User: How does this minibinder sit on its target, a prophage protein from Bacilli?

Target sequence: MTKKPYTTWQVGKEEYKLKLTTSAVCKLEENLGVNIVKIFNFNDDFPLPPLKTMLYVLHGAITKYQHGLKFDDVMNIFDDYLDEGHDQMDLLMEVLIPLMQDSGFIPKEEKKAEKVKVLK

Starting design: MEEYKEKYKNLSPEEKAKTVKRLIRFAKRQLEKKYPTLALKILDNFFKFYGIDDDGEDILDEIDFDNPKNKEINEKIKKALRERYKEILEEL

A model of the two together, with the target as the first chain:
Amino acid sequence: MTKKPYTTWQVGKEEYKLKLTTSAVCKLEENLGVNIVKIFNFNDDFPLPPLKTMLYVLHGAITKYQHGLKFDDVMNIFDDYLDEGHDQMDLLMEVLIPLMQDSGFIPKEEKKAEKVKVLK
Amino acid sequence: MEEYKEKYKNLSPEEKAKTVKRLIRFAKRQLEKKYPTLALKILDNFFKFYGIDDDGEDILDEIDFDNPKNKEINEKIKKALRERYKEILEEL
Repeated sequence: MTKKPYTTWQVGKEEYKLKLTTSAVCKLEENLGVNIVKIFNFNDDFPLPPLKTMLYVLHGAITKYQHGLKFDDVMNIFDDYLDEGHDQMDLLMEVLIPLMQDSGFIPKEEKKAEKVKVLK
Repeated sequence: MEEYKEKYKNLSPEEKAKTVKRLIRFAKRQLEKKYPTLALKILDNFFKFYGIDDDGEDILDEIDFDNPKNKEINEKIKKALRERYKEILEEL
């Protein structure tokens, strides 16, 4: 299953490469106690995952190409992201969901003659 | 958490409309990328949580779907959202 090699996260002048490897996902799920696909299942009453959970996923993904970054470093990067006028919704929609898709954890739905489907 | 629900409901009308427009733009992008189930699930969760303003107005009619190049897709999205919106109302 060929995927993009990484997802890009632009914060200020810095460009961070993100990738969820199998090893990173297994470690994340062990540490968080939740299945990573469940984080984005949106079955809960609140439409955004907890910020700490989102930052843990970022941390797991950022260390593939930026070796040695700590969780505190990721929190500082997110503070810079906020200072640029972004928010937690941007993090979810523009970074984390593309990351899940690019890393292969959200499969495409490619059916011939496909129309917009209504969930039941 | 209940605090997050109250925060969204207390947003100004302009901020609520901006949030919904961001969600619709995101959903359209996911449809174009062949992720229709994800698009509808995200919208469903947001509208289940935030889909009626405090006056009971259908906020979908306030959303500008007016790009004529995408009119057919926009109408299908509006129809799907209205149908889901009615289900949420019936659950209350």

Reply: All structures and binding effects here are computed, not measured. The binder docks mainly through helices 2 and 3. Its Phe26, Ile42, Phe46 and Phe49 cover a hydrophobic surface formed by target Phe42, Pro47, Met89, Met93 and Ile97. Binder Arg22 and Arg29 pair with acidic side chains nearby, and loop residue Tyr35 lies against target Gln101 and Ile106 through Lys108.

User: What does Arg22Met + Phe26Leu do?

Reply: Predicted binding is much weaker, with no reliable pose. In the parent, Arg22 forms salt bridges with target Asp87 and Asp90, and Phe26 rests on target Met93 and Ile97. Losing either the charge or the ring could be responsible.

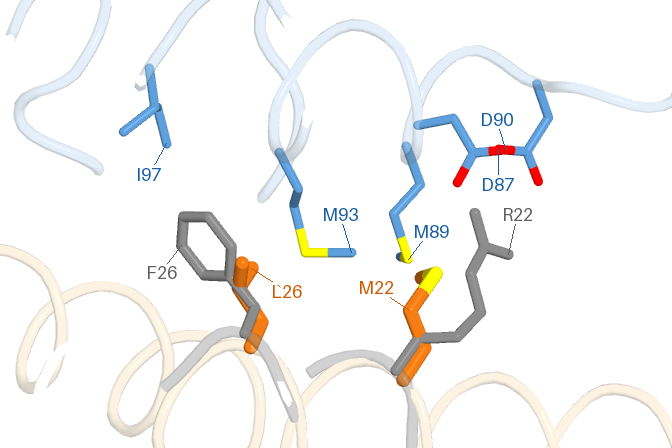
Arg22Met + Phe26Leu near target Asp87, Asp90, Met93 and Ile97, with old side chains gray, new ones orange and target residues blue. The close-ups each come from a single predicted structure, whose polar contacts are dashed; only those that persist from model to model count as bonds in the text.

User: And Tyr4Phe + Leu23Gln + Phe26Met?

Reply: This is a large predicted loss, and the binder's placement is uncertain. Tyr4 normally touches target Phe46, while Leu23 grazes target Met93. Replacing Phe26 is common to both mutants, which implicates its ring without isolating it.

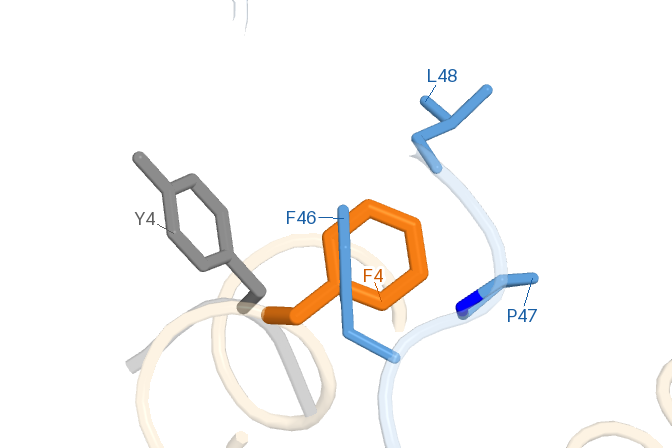
Tyr4Phe beside target Phe46, Pro47 and Leu48.

User: What about Asn45Ser + Phe46Trp in helix 3?

Reply: Predicted affinity increases, and this mutant becomes the parent. Ser45 gives up a hydrogen bond to the backbone of target Phe42 but still packs there and adds target Pro47. Trp46 keeps target Pro47 and Met89 and reaches Leu48. The larger ring may fill this hydrophobic patch better, though either mutation could contribute.

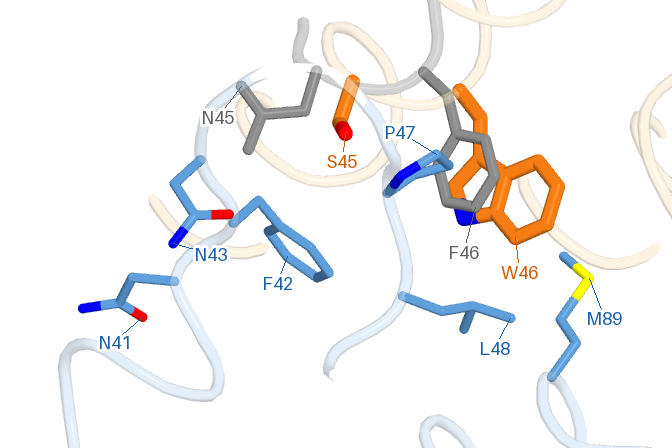
Asn45Ser + Phe46Trp with target Phe42, Pro47, Leu48 and Met89.

User: How does Thr37Ser + Asn67Asp compare?

Reply: Predicted binding is about the same, so the parent stays. Serine retains the hydroxyl and threonine's hydrogen bonds to target Glu109, suggesting the methyl group is dispensable. Binder position 67 has no lasting target contact.

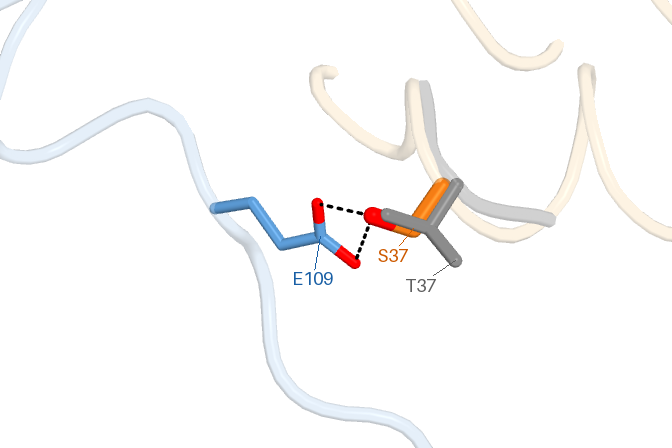
Thr37Ser next to target Glu109.

User: What happens with Phe49Ile + Arg84Phe?

Reply: The pair is computed to be unfavorable. Phe49 lies on target Phe46 and Pro47, whereas isoleucine keeps only the proline, and the binder shifts. Its position 84 is outside the interface, so the missing ring at 49 is the likelier cause.

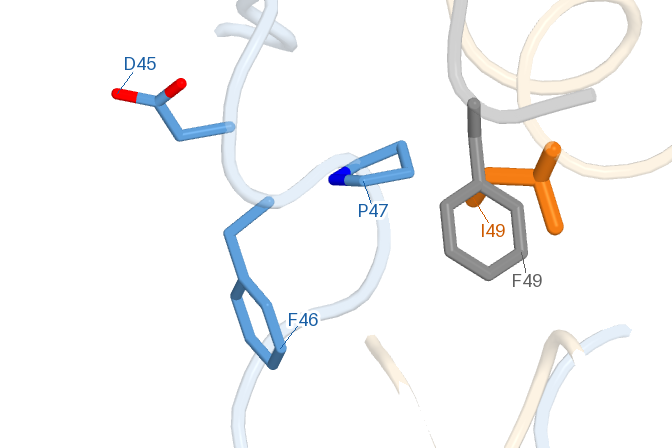
Phe49Ile by target Asp45, Phe46 and Pro47.

User: And Tyr4Glu + Glu91Ile?

Reply: Predicted affinity barely moves, and neither mutation is kept. Binder position 4 trades target Leu51 and Gln88 for Phe46, while 91 engages nothing. Accepting a charge in place of a ring suggests that position 4 is peripheral.

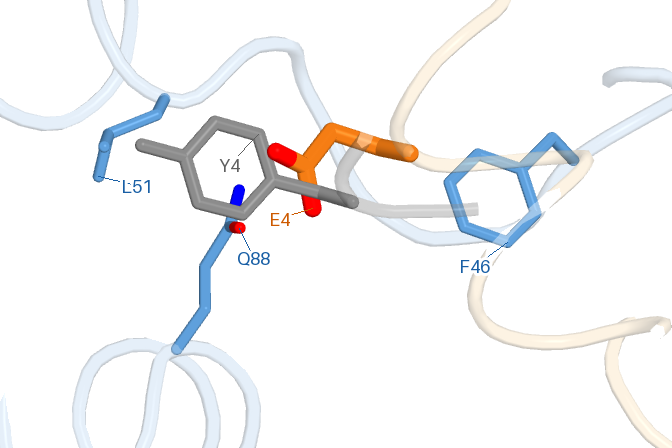
Tyr4Glu near target Phe46, Leu51 and Gln88.

User: What about Lys34Gly + Leu92Gln?

Reply: The computed effect is neutral, leaving the parent in place. Binder residue 34 hydrogen-bonds to target Glu109 backbone to backbone, which glycine does too. Binder residue 92 has no steady contact either way.

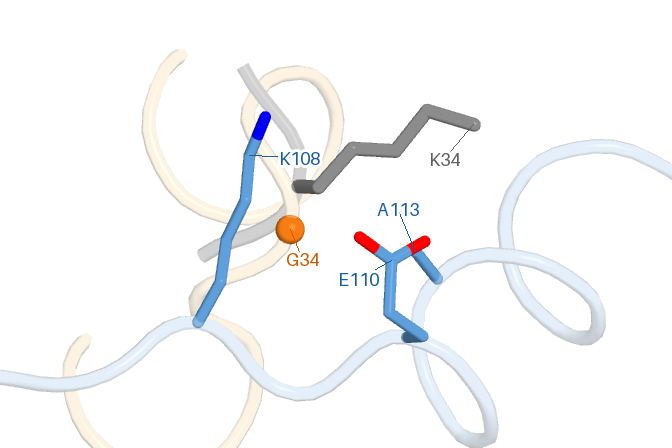
Lys34Gly near target Lys108, Glu110 and Ala113.

User: How does Phe26Tyr + Leu38His fare?

Reply: It gives a predicted loss. Tyr26 keeps target Met93 but loses Ile97. His38 touches target Phe42 and Ile106 as well as leucine's partner Ile97, while binder Lys33 loses its hydrogen bond to target Gln101. Both mutations bring polar groups to a hydrophobic surface, which may outweigh the added contacts.

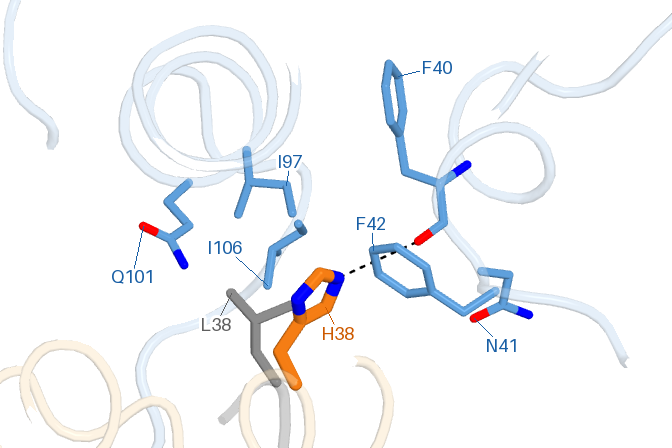
Leu38His among target Phe42, Ile97, Gln101 and Ile106.

User: And Lys34Glu + Leu38Ala?

Reply: Predicted affinity decreases sharply, and no dependable pose emerges. Alanine is probably too short to replace Leu38 against target Ile97. Although binder position 34 tolerates glycine, glutamate there might also be repelled by target Glu109 and Glu110.

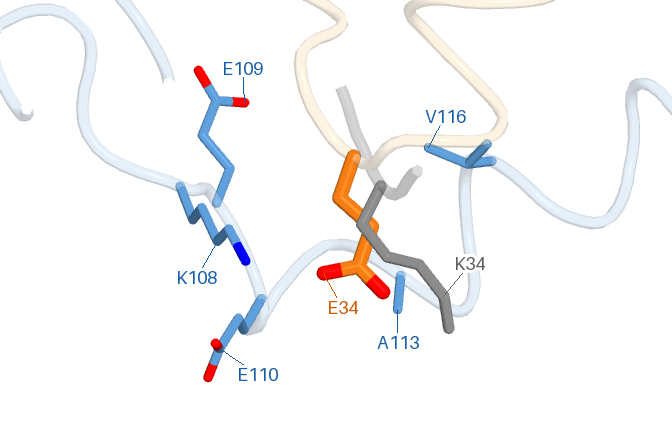
Lys34Glu beside target Lys108, Glu109 and Glu110.

User: What does Arg22Trp + Leu23Met do?

Reply: It is computed to be strongly unfavorable, with the docking unresolved. Both parent residues touch target Met89, and the replacements are hydrophobic, but tryptophan cannot reproduce arginine's salt bridges to target Asp87 and Asp90.

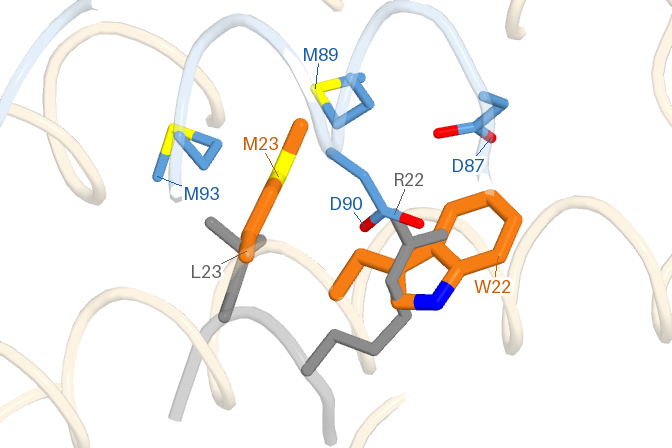
Arg22Trp + Leu23Met near target Asp87, Met89, Asp90 and Met93.

User: What about Arg22Gln + Lys41Ile?

Reply: Predicted binding is far weaker, without a trustworthy pose. Lys41 only brushes target Phe42 in the parent, so suspicion falls on binder position 22. Glutamine is polar but neutral, suggesting that the target's aspartates need a positive partner.

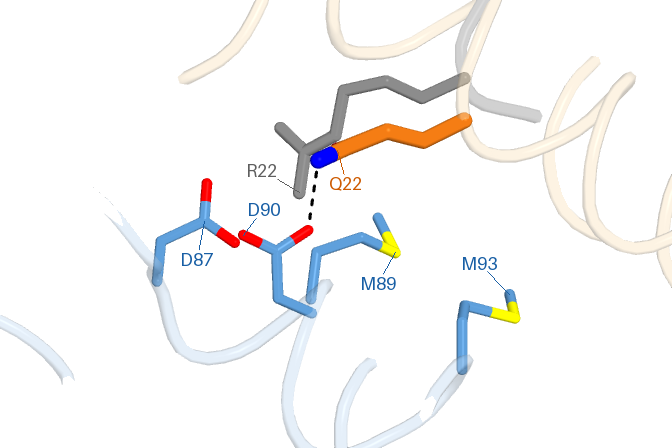
Arg22Gln by target Asp87, Met89 and Asp90.

User: And Arg22Trp + Tyr35Leu?

Reply: The predicted loss is large, and the binder finds no clear placement. Besides the Arg22 salt bridges, this removes the ring lying along target Gln101, Ile106, Pro107 and Lys108. Every Arg22 replacement fares badly, though always alongside another mutation.

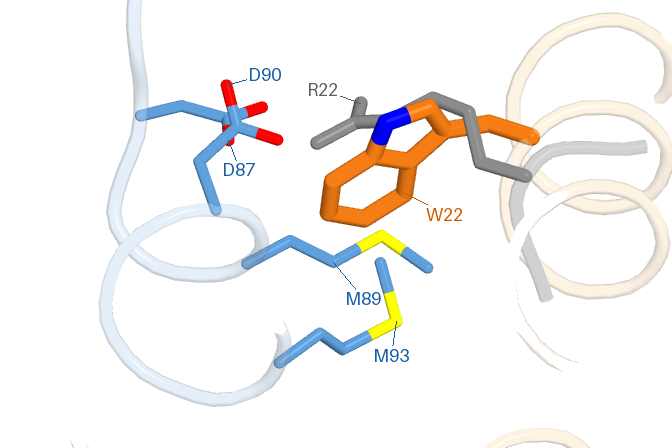
Arg22Trp facing target Asp87, Met89 and Asp90.

User: How about Lys5Ser + Arg29Tyr?

Reply: Predicted affinity decreases. Ser5 loses lysine's salt bridge to target Asp45, and Tyr29 trades one with target Glu94 for packing on Pro98. The binder shifts and its Arg25 takes over Glu94, apparently without making up the cost.

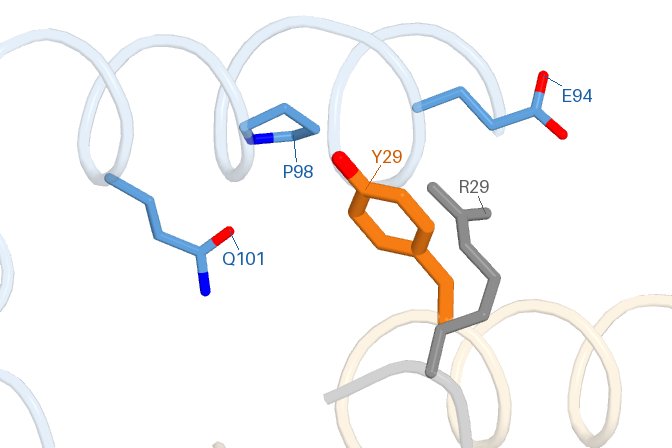
Arg29Tyr near target Glu94, Pro98 and Gln101.

User: What happens with Lys34Ile + Phe49Asn?

Reply: This is computed to be very unfavorable, with no convincing pose. Small, polar asparagine seems a poor substitute for the ring on target Phe46 and Pro47. Branched isoleucine could also strain the binder loop that bonds to target Glu109.

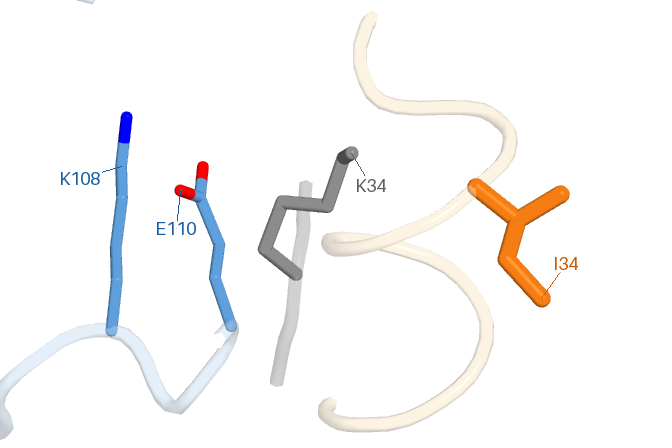
Lys34Ile near target Lys108 and Glu110.

User: And Phe49Tyr + Pro68Ala + Arg84Leu?

Reply: This is a predicted gain, and all three pass into the parent. Tyr49 preserves the packing on target Phe46 and Pro47, while binder positions 68 and 84 stay out of contact. The pose shifts, bringing binder Phe26 onto target Met89 and Glu94 and loosening helix 1's hold. A ring seems to suit position 49, but no single mutation can be credited.

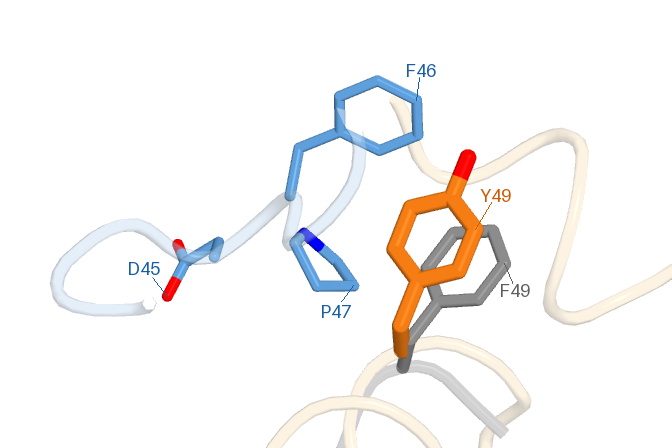
Phe49Tyr with target Asp45, Phe46 and Pro47.

User: What about Tyr35Ile + Trp46Leu?

Reply: Predicted binding is weaker, and the binder moves. Ile35 retains only target Lys108, losing tyrosine's broad packing and its hydrogen bond to the backbone of target Ile106. Leu46 leaves target Pro47, Leu48, Met89 and Met93 for Phe46. Both sites appear to need large aromatic side chains.

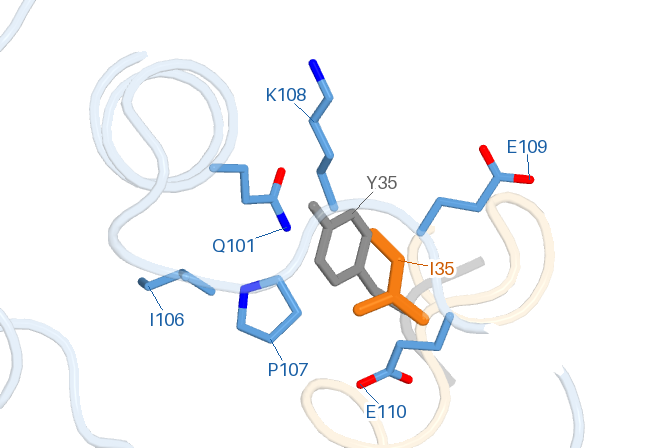
Tyr35Ile along target Gln101, Ile106, Pro107 and Lys108.

User: How does Ala27Leu + Asn67Asp do?

Reply: It is computed to be favorable and becomes the parent. Neither residue holds a target contact, so any effect is presumably indirect. In the shifted pose, binder Phe26 regains target Ile97, while Arg22 packs on target Asp90 and releases Asp87. Asn67Asp was in an earlier neutral mutant, which hints at Leu27, though the parent differed.

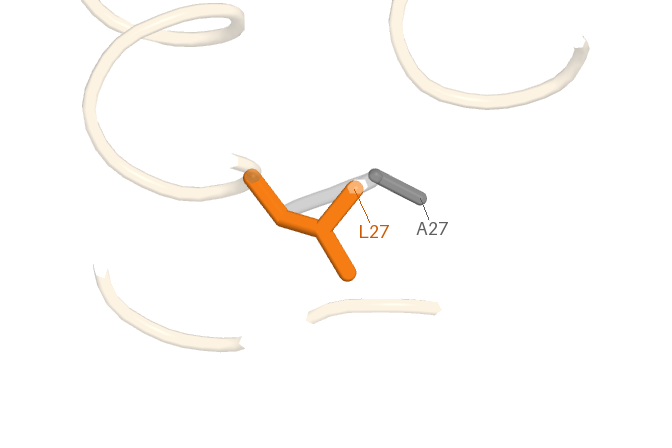
Ala27Leu, with no target residue close enough to show.

User: And Phe65Pro + Lys69Ser?

Reply: Predicted affinity decreases. Both sit in a binder loop away from the target, so contacts do not explain the result. Proline might disturb the binder's own fold.

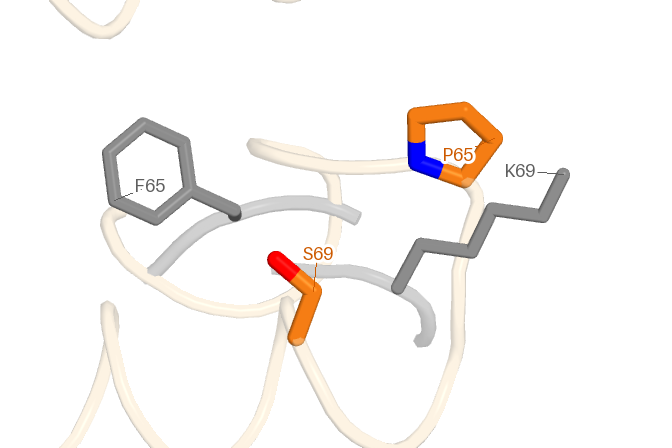
Phe65Pro + Lys69Ser, with no target residue near enough to draw.

User: What does Pro36Leu + Leu92Phe do?

Reply: The result is a predicted loss. Leu36 gains a backbone hydrogen bond to target Glu109, but binder Lys33 loses target Gln101 and Asp102, and Phe92 drops leucine's faint contact with target Lys112. Proline may help position the neighboring binder loop.

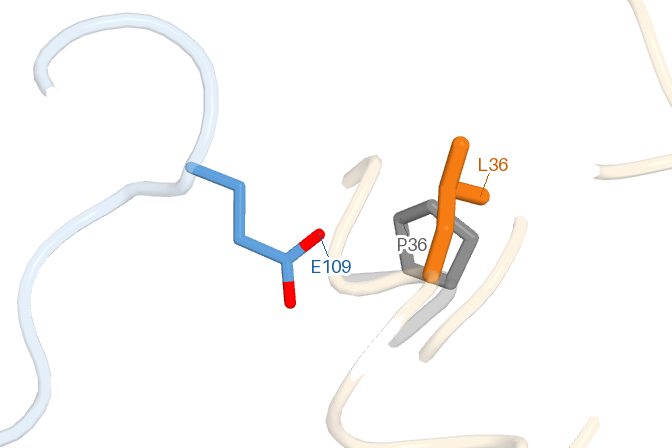
Pro36Leu beside target Glu109.

User: Which design comes out best overall?

Reply: It carries Ala27Leu + Asn45Ser + Phe46Trp + Phe49Tyr + Asn67Asp + Pro68Ala + Arg84Leu. Its predicted binding is much stronger than the starting design's, with a confidently modelled interface.

Final design: MEEYKEKYKNLSPEEKAKTVKRLIRFLKRQLEKKYPTLALKILDSWFKYYGIDDDGEDILDEIDFDDAKNKEINEKIKKALRELYKEILEEL

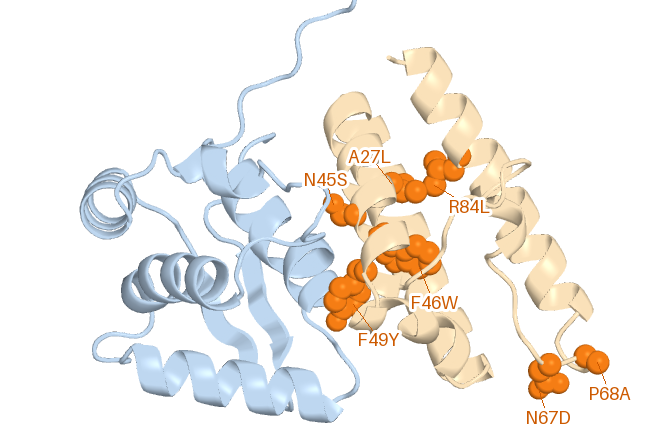
The final complex, with the target pale blue, the binder pale orange and the mutated side chains as orange spheres.

User: What does this target want from a binder?

Reply: The predictions favor hydrophobic packing bordered by positive charges, although combined mutations leave individual roles inferred. At the center, binder Phe26, Leu38 and Ile42 cover target Phe42, Met93 and Ile97. Large rings suit binder positions 46 and 49: tryptophan ends up on target Met89 and Met93, and tyrosine on Pro47, Leu48, Asp87 and Met89.

Around the rim, the favored pairings are binder Arg22 with target Asp90, an arginine with target Glu94, and binder Lys33 with target Gln101 and Asp102. Binder Tyr35 supplies packing and a hydrogen bond at target Ile106, and a small hydroxyl side chain at binder position 37 serves target Glu109.

The predictions argue against neutralizing binder Arg22, replacing Phe26, making Leu38 small or polar, or removing the rings at 35, 46 and 49. Binder position 4 looks more forgiving, but even changes away from the interface can move predicted binding in either direction.